# Fitting a nanobody to a DUF4406 domain

This site on a DUF4406 domain-containing protein from Flavobacterium posed a mixed chemical problem. Hydrophobic side chains on a helix lay beside acidic residues, basic residues and the exposed backbone of a strand. A nanobody covering it had to bury the greasy parts while compensating polar groups for the water they lost.

Target sequence: MKSEKKNIYIIGDIPSILDDKTFEKFNNAELNMISKGFRVFNPLSDVNVNTRKLDNEMKIKNIQNLFKSDAIYLLPCAEINQNNLELKISILLDLLVVHGLDLSIEKSKKRKVK

Starting nanobody: QVQLVESGGGLVQAGGSLRLSCAASGRIDSSWNAGWFRQAPGKEREFVAVVRPGLGSTDYAHSVKGRFTISRDNAKNTVYLQMNSLKPEDTAVYYCAVYRRSPSEPNYPYWGQGTQVTVSS

The predicted pose of the binder on its target:
Amino acid sequence: MKSEKKNIYIIGDIPSILDDKTFEKFNNAELNMISKGFRVFNPLSDVNVNTRKLDNEMKIKNIQNLFKSDAIYLLPCAEINQNNLELKISILLDLLVVHGLDLSIEKSKKRKVK
Amino acid sequence: QVQLVESGGGLVQAGGSLRLSCAASGRIDSSWNAGWFRQAPGKEREFVAVVRPGLGSTDYAHSVKGRFTISRDNAKNTVYLQMNSLKPEDTAVYYCAVYRRSPSEPNYPYWGQGTQVTVSS
Repeated sequence: MKSEKKNIYIIGDIPSILDDKTFEKFNNAELNMISKGFRVFNPLSDVNVNTRKLDNEMKIKNIQNLFKSDAIYLLPCAEINQNNLELKISILLDLLVVHGLDLSIEKSKKRKVK
Repeated sequence: QVQLVESGGGLVQAGGSLRLSCAASGRIDSSWNAGWFRQAPGKEREFVAVVRPGLGSTDYAHSVKGRFTISRDNAKNTVYLQMNSLKPEDTAVYYCAVYRRSPSEPNYPYWGQGTQVTVSS
């Protein structure tokens, strides 16, 4: 289903110094989205686990990848910062939102009858 | 252009063991992630296990941790899933998948066709 596959970008809080729990959250979301057939941008994909830092080059690439995305996956954290730049950009781009445990994308696209 | 063929599925009694194999045709080198996913009837496909490139770090779904072991043989271009202490809840079609992480391209998996595992009580 190559023409139907969507690029999905994982959005969540990224602290200045990345801990193991943050890597786990993003990596688990990636595996979950892969299992559902998405093409996945994980913004922590290239972070060196020894440096645990998202440098400016990576941040720029992450924004470029967000512009290549059809949808976002919001990590199930109630505390995603309202000033999250990636979330603001996704709203401006009118990207489709996919939530973790409650995937409703199939239901909403099913009924477009005119 | 990667094709993946799973084998080793079958019927087994609860508590038994199976070893799944995934042979890749085409160019898969040690730089690819390789994993197993499964889909039970009426359920969505779910992650089971992955082995990463380099040092070969592994991750497992919570439901299989301690019972399943993923491994790879890069010389044979093959990924294995050793499944021990099988439960009826493990009944599913098991899929092999490979994907490469990239900062500039989305992670896009290639999937096998699946092999049935049925665990009877």

All structures and binding effects here came from computation rather than measurement. Numbering runs sequentially along each chain, without an antibody scheme. Each variant was made from, and compared with, the parent sequence, meaning the best design up to that point.

1. With Y to I at position 99, R to Q at 101, P to L at 106 and Y to Q at 108, predicted binding was far weaker than in the parent sequence. These CDR3 residues had made a salt bridge to target E30 and packed against target residues including I34, R39 and F41. No reliable pose emerged, leaving the cause unresolved.

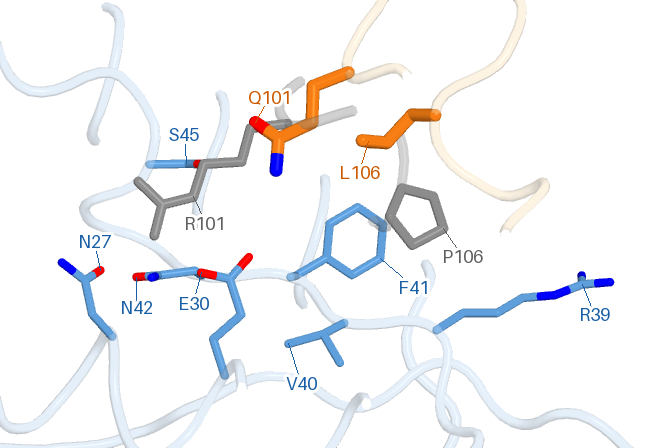
P to L at 106 and R to Q at 101, overlaid on the parent pose near target E30 and F41, with old side chains gray, new ones orange and target residues blue. Each close-up shows one of several predicted models, with close polar atoms joined by dashes; the text follows the consensus of the predictions, so the two can differ.

2. Swapping R to Y at position 52 and P to I at 103 gave a stronger predicted binder. Y52 only grazed target N27 and L31, where arginine had made no lasting contact. I103 kept proline's packing against target D46 and K61, reached M58 and N62, and added a backbone hydrogen bond to D46, plausibly using the amide hydrogen that proline lacks. Both mutations were carried forward.

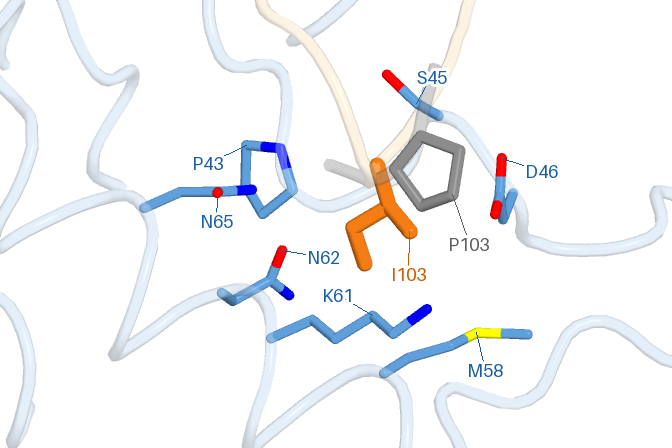
P to I at 103, near target D46, M58, K61 and N62.

3. Modelled binding under P to W at position 106 and N to Q at 107 was severely impaired. Tryptophan reached more of the target, but Q107 lost asparagine's hydrogen bonds to target E30, S45 and the V40 backbone. The larger residues may have pushed the loop off the strand, and both were dropped.

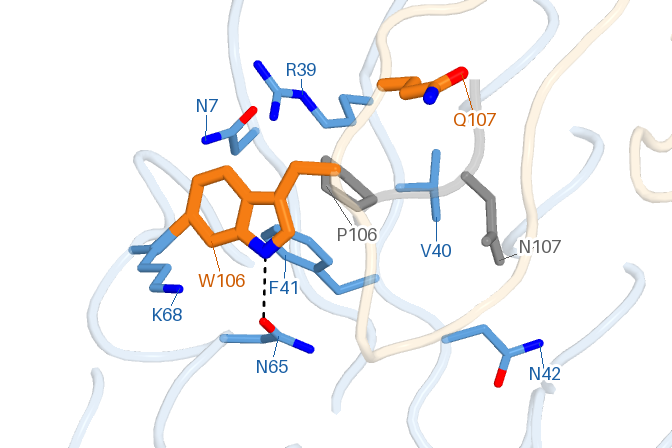
P to W at 106 and N to Q at 107, near target R39, V40 and F41.

4. In the variant with I to R at position 103 and N to S at 107, predicted binding was about as strong as in the parent sequence, which stayed. R103 added a salt bridge to target D46. S107 held target E30 and V40 but lost the hydrogen bond to S45, so gains and losses may have balanced.

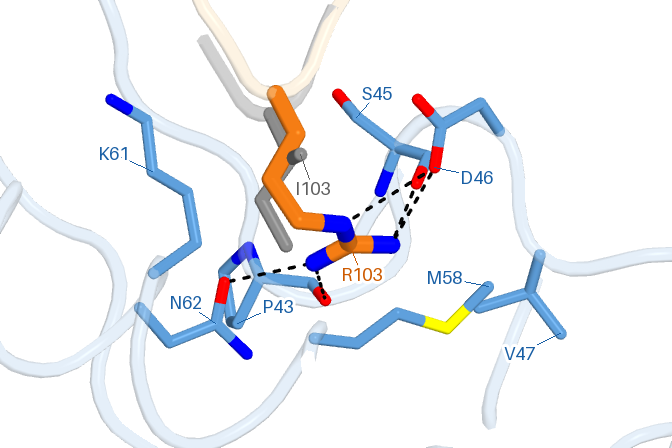
I to R at 103, near target P43, D46 and N62.

5. Changing D to E at position 59, Y to F at 99, I to L at 103 and S to T at 104 left a much weaker predicted binder. E59 stayed peripheral, F99 still met target I34, and the T104 backbone bonded to target K68. However, L103 lost target M58 and N62, and binder N107 lost target S45, suggesting a poorer loop fit.

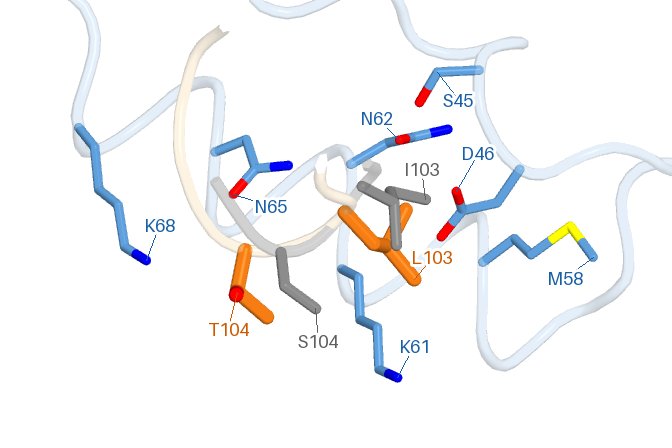
I to L at 103 and S to T at 104, near target M58, N62 and K68.

6. Computed binding under I to R at position 103 and Y to D at 108 was roughly preserved. R103 again paired with target D46, while D108 formed salt bridges with target K5 and R39, where tyrosine had packed. The cost of stripping water from these charges may have offset the gain. Neither mutation was kept.

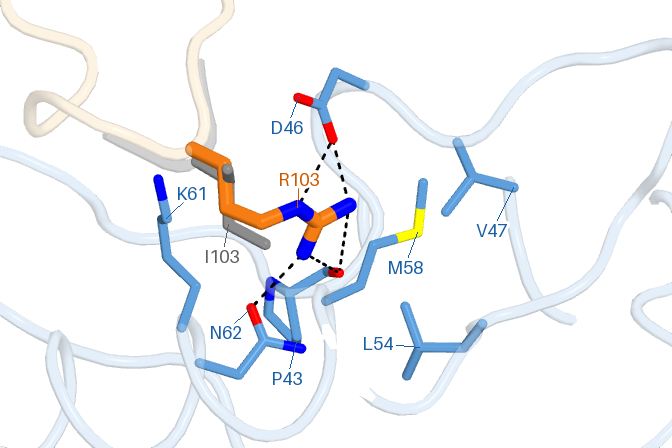
I to R at 103, near target D46, M58 and K61.

7. With D to Y at position 59 and E to I at 105, predicted binding fell far below that of the parent sequence. Y59 gained contacts with target E24, N28 and L31, while position 105 still only brushed target F41. Binder I103 slipped from target N62, but the contacts did not explain so large a decline.

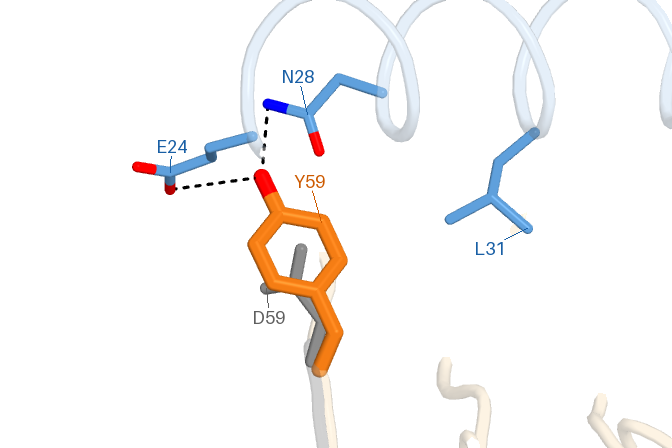
D to Y at 59, near target E24, N28 and L31.

8. Swapping Y to K at position 99 and N to Y at 107 produced a much weaker modelled binder, with no dependable pose. Lysine may have placed a charge against hydrophobic target I34, and tyrosine was probably too bulky for asparagine's place beside target E30 and V40.

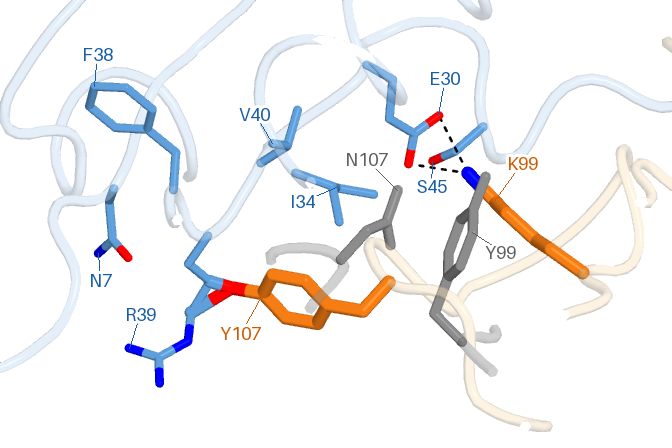
Y to K at 99 and N to Y at 107, near target E30, I34 and V40.

9. Predicted binding under N to S at position 107 and Y to D at 108 was improved. Serine retained the hydrogen bonds to target E30 and V40, and aspartate traded some packing for salt bridges with target K5 and R39. Each had brought no net gain alongside R103, suggesting that context mattered. Both joined the parent sequence.

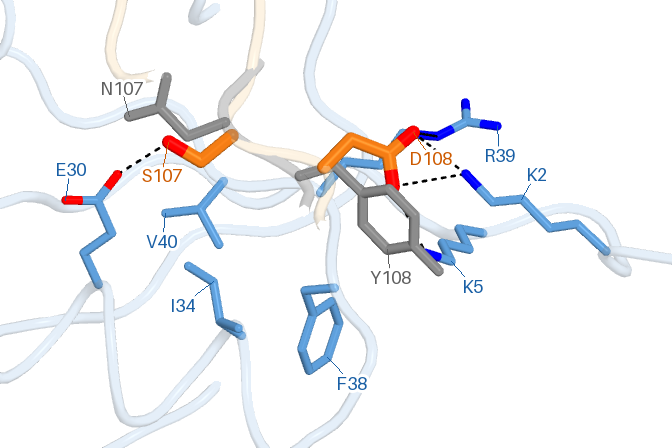
N to S at 107 and Y to D at 108, near target K5, E30, R39 and V40.

10. In the variant with G to K at position 54 and R to K at 101, computed binding about matched the parent sequence, which was retained. Position 54 still had no steady partner, and K101 reproduced arginine's contacts with target N27, E30 and S45. Either positive side chain apparently served.

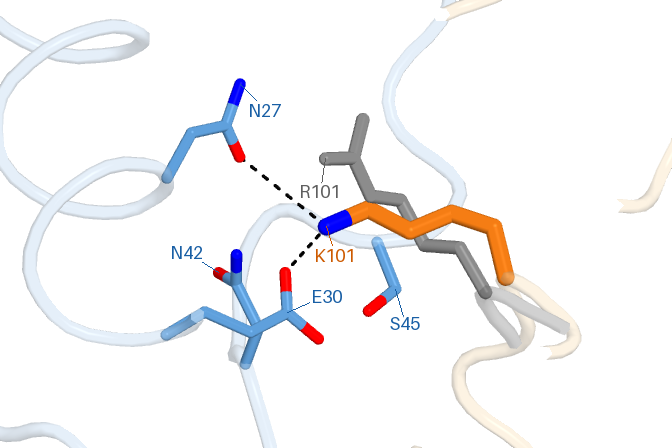
R to K at 101, near target N27, E30 and S45.

11. Changing S to H at position 102 and P to W at 109 left a far weaker predicted binder that could not be placed reliably. Serine had skimmed target S45 and D46, and proline had rested on target I34. Crowding or lost loop rigidity could have been responsible.

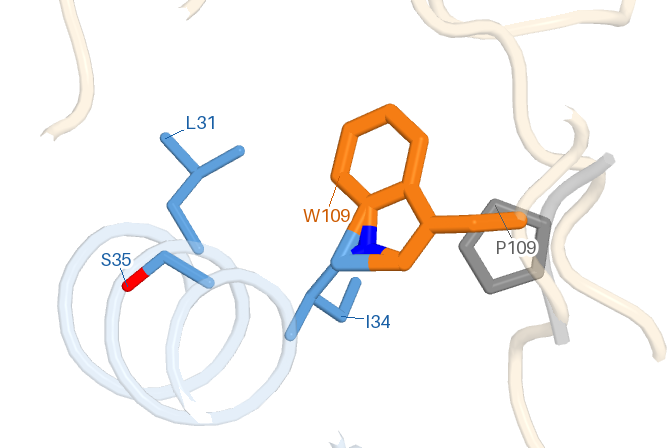
P to W at 109, near target L31, I34 and S35.

12. Modelled binding under Y to A at position 99, I to L at 103, S to F at 104 and D to Y at 108 was greatly impaired. The pose was uncertain, but the mutations removed the ring that had covered target L31 and I34 and the charge that had paired with target K5 and R39. None could be blamed individually.

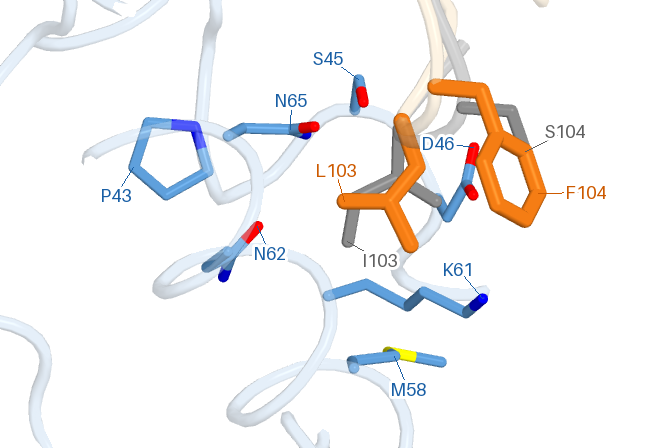
I to L at 103 and S to F at 104, near target D46, M58 and K61.

13. With R to K at position 101 and D to L at 108, predicted binding was much weaker than in the parent sequence. K101 kept the salt bridge to target E30, whereas L108 merely packed against target R39. Since K101 had been tolerated in variant 10, losing the salt bridges to target K5 and R39 was the likelier cause.

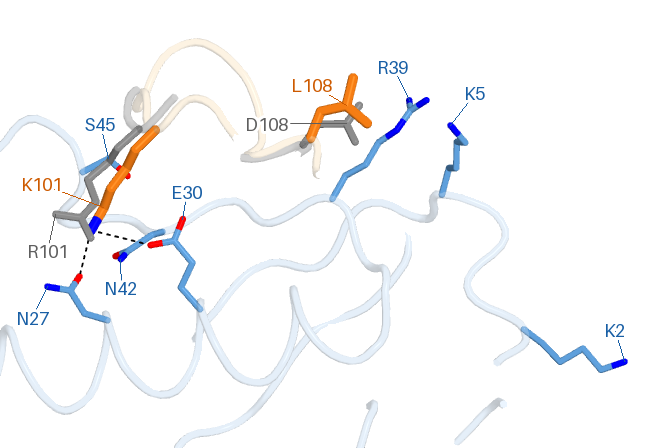
R to K at 101 and D to L at 108, near target K5, E30 and R39.

14. Swapping N to D at position 33, G to K at 54, R to K at 101 and S to F at 104 yielded a stronger predicted binder. This time K54 formed a salt bridge with target D46, and F104 packed against target K61, which serine had only grazed. K101 maintained arginine's contacts. The gains apparently outweighed a few lost contacts and D33's new proximity to the like charge of target E30. All four were kept, with individual credit unresolved.

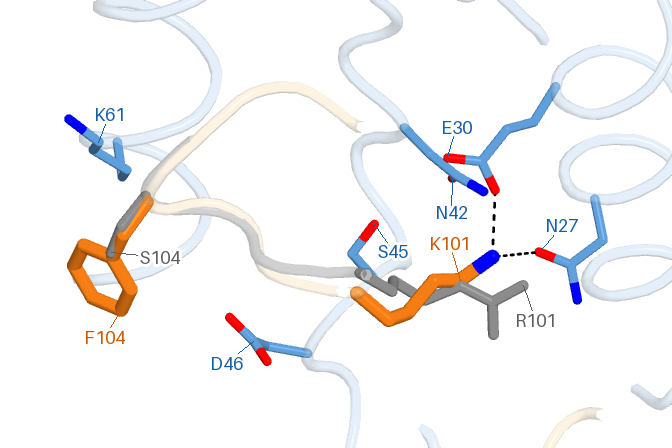
R to K at 101 and S to F at 104, near target E30, D46 and K61.

15. Computed binding under D to S at position 29 and Y to N at 52 was essentially preserved. Position 29 remained out of steady contact, and N52 loosened the packing on target N27. Shifts elsewhere, including a restored hydrogen bond from binder R45 to target S35, may have compensated. The parent sequence stood.

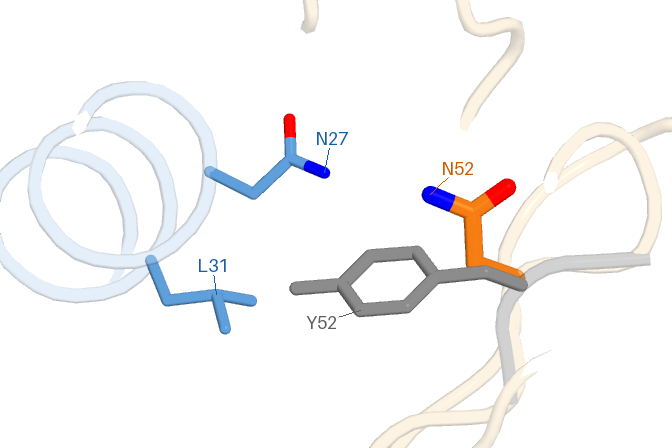
Y to N at 52, near target N27 and L31.

16. With K to H at position 54, Y to K at 99, F to K at 104 and S to M at 107, predicted binding was far weaker than in the parent sequence. No trustworthy pose was found. The old residues had engaged target D46, I34, K61, E30 and V40, so several anchors may have failed together.

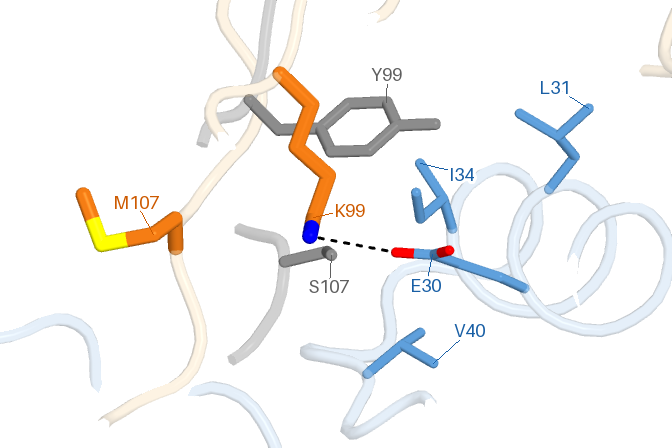
Y to K at 99 and S to M at 107, near target E30, I34 and V40.

The best design was variant 14, which also carried the mutations from variants 2 and 9 and was predicted to bind far better than the start.

Final nanobody: QVQLVESGGGLVQAGGSLRLSCAASGRIDSSWDAGWFRQAPGKEREFVAVVYPKLGSTDYAHSVKGRFTISRDNAKNTVYLQMNSLKPEDTAVYYCAVYRKSIFEPSDPYWGQGTQVTVSS

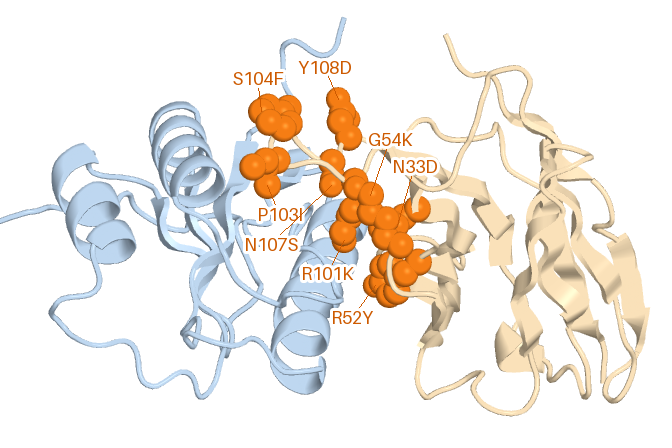
The final complex, with the target pale blue, the binder pale orange and side chains that differ from the start as orange spheres.

The predictions favored a hydrophobic cover for target L31 and I34, supplied by binder F37, F47, V50, Y99, P109 and W111. Around it, they favored complementary charges: lysine or arginine at 101 for target E30, aspartate at 108 for target K5 and R39, and possibly lysine at 54 for target D46. The best CDR3 combined isoleucine at 103 and phenylalanine at 104 against target K61 with a small polar residue at 107, whose backbone paired with target V40.

The changes to avoid were replacing binder Y99, enlarging 107, putting leucine at 103 and removing the charge of D108. Each appeared only in variants with much weaker predicted binding, though always alongside other mutations.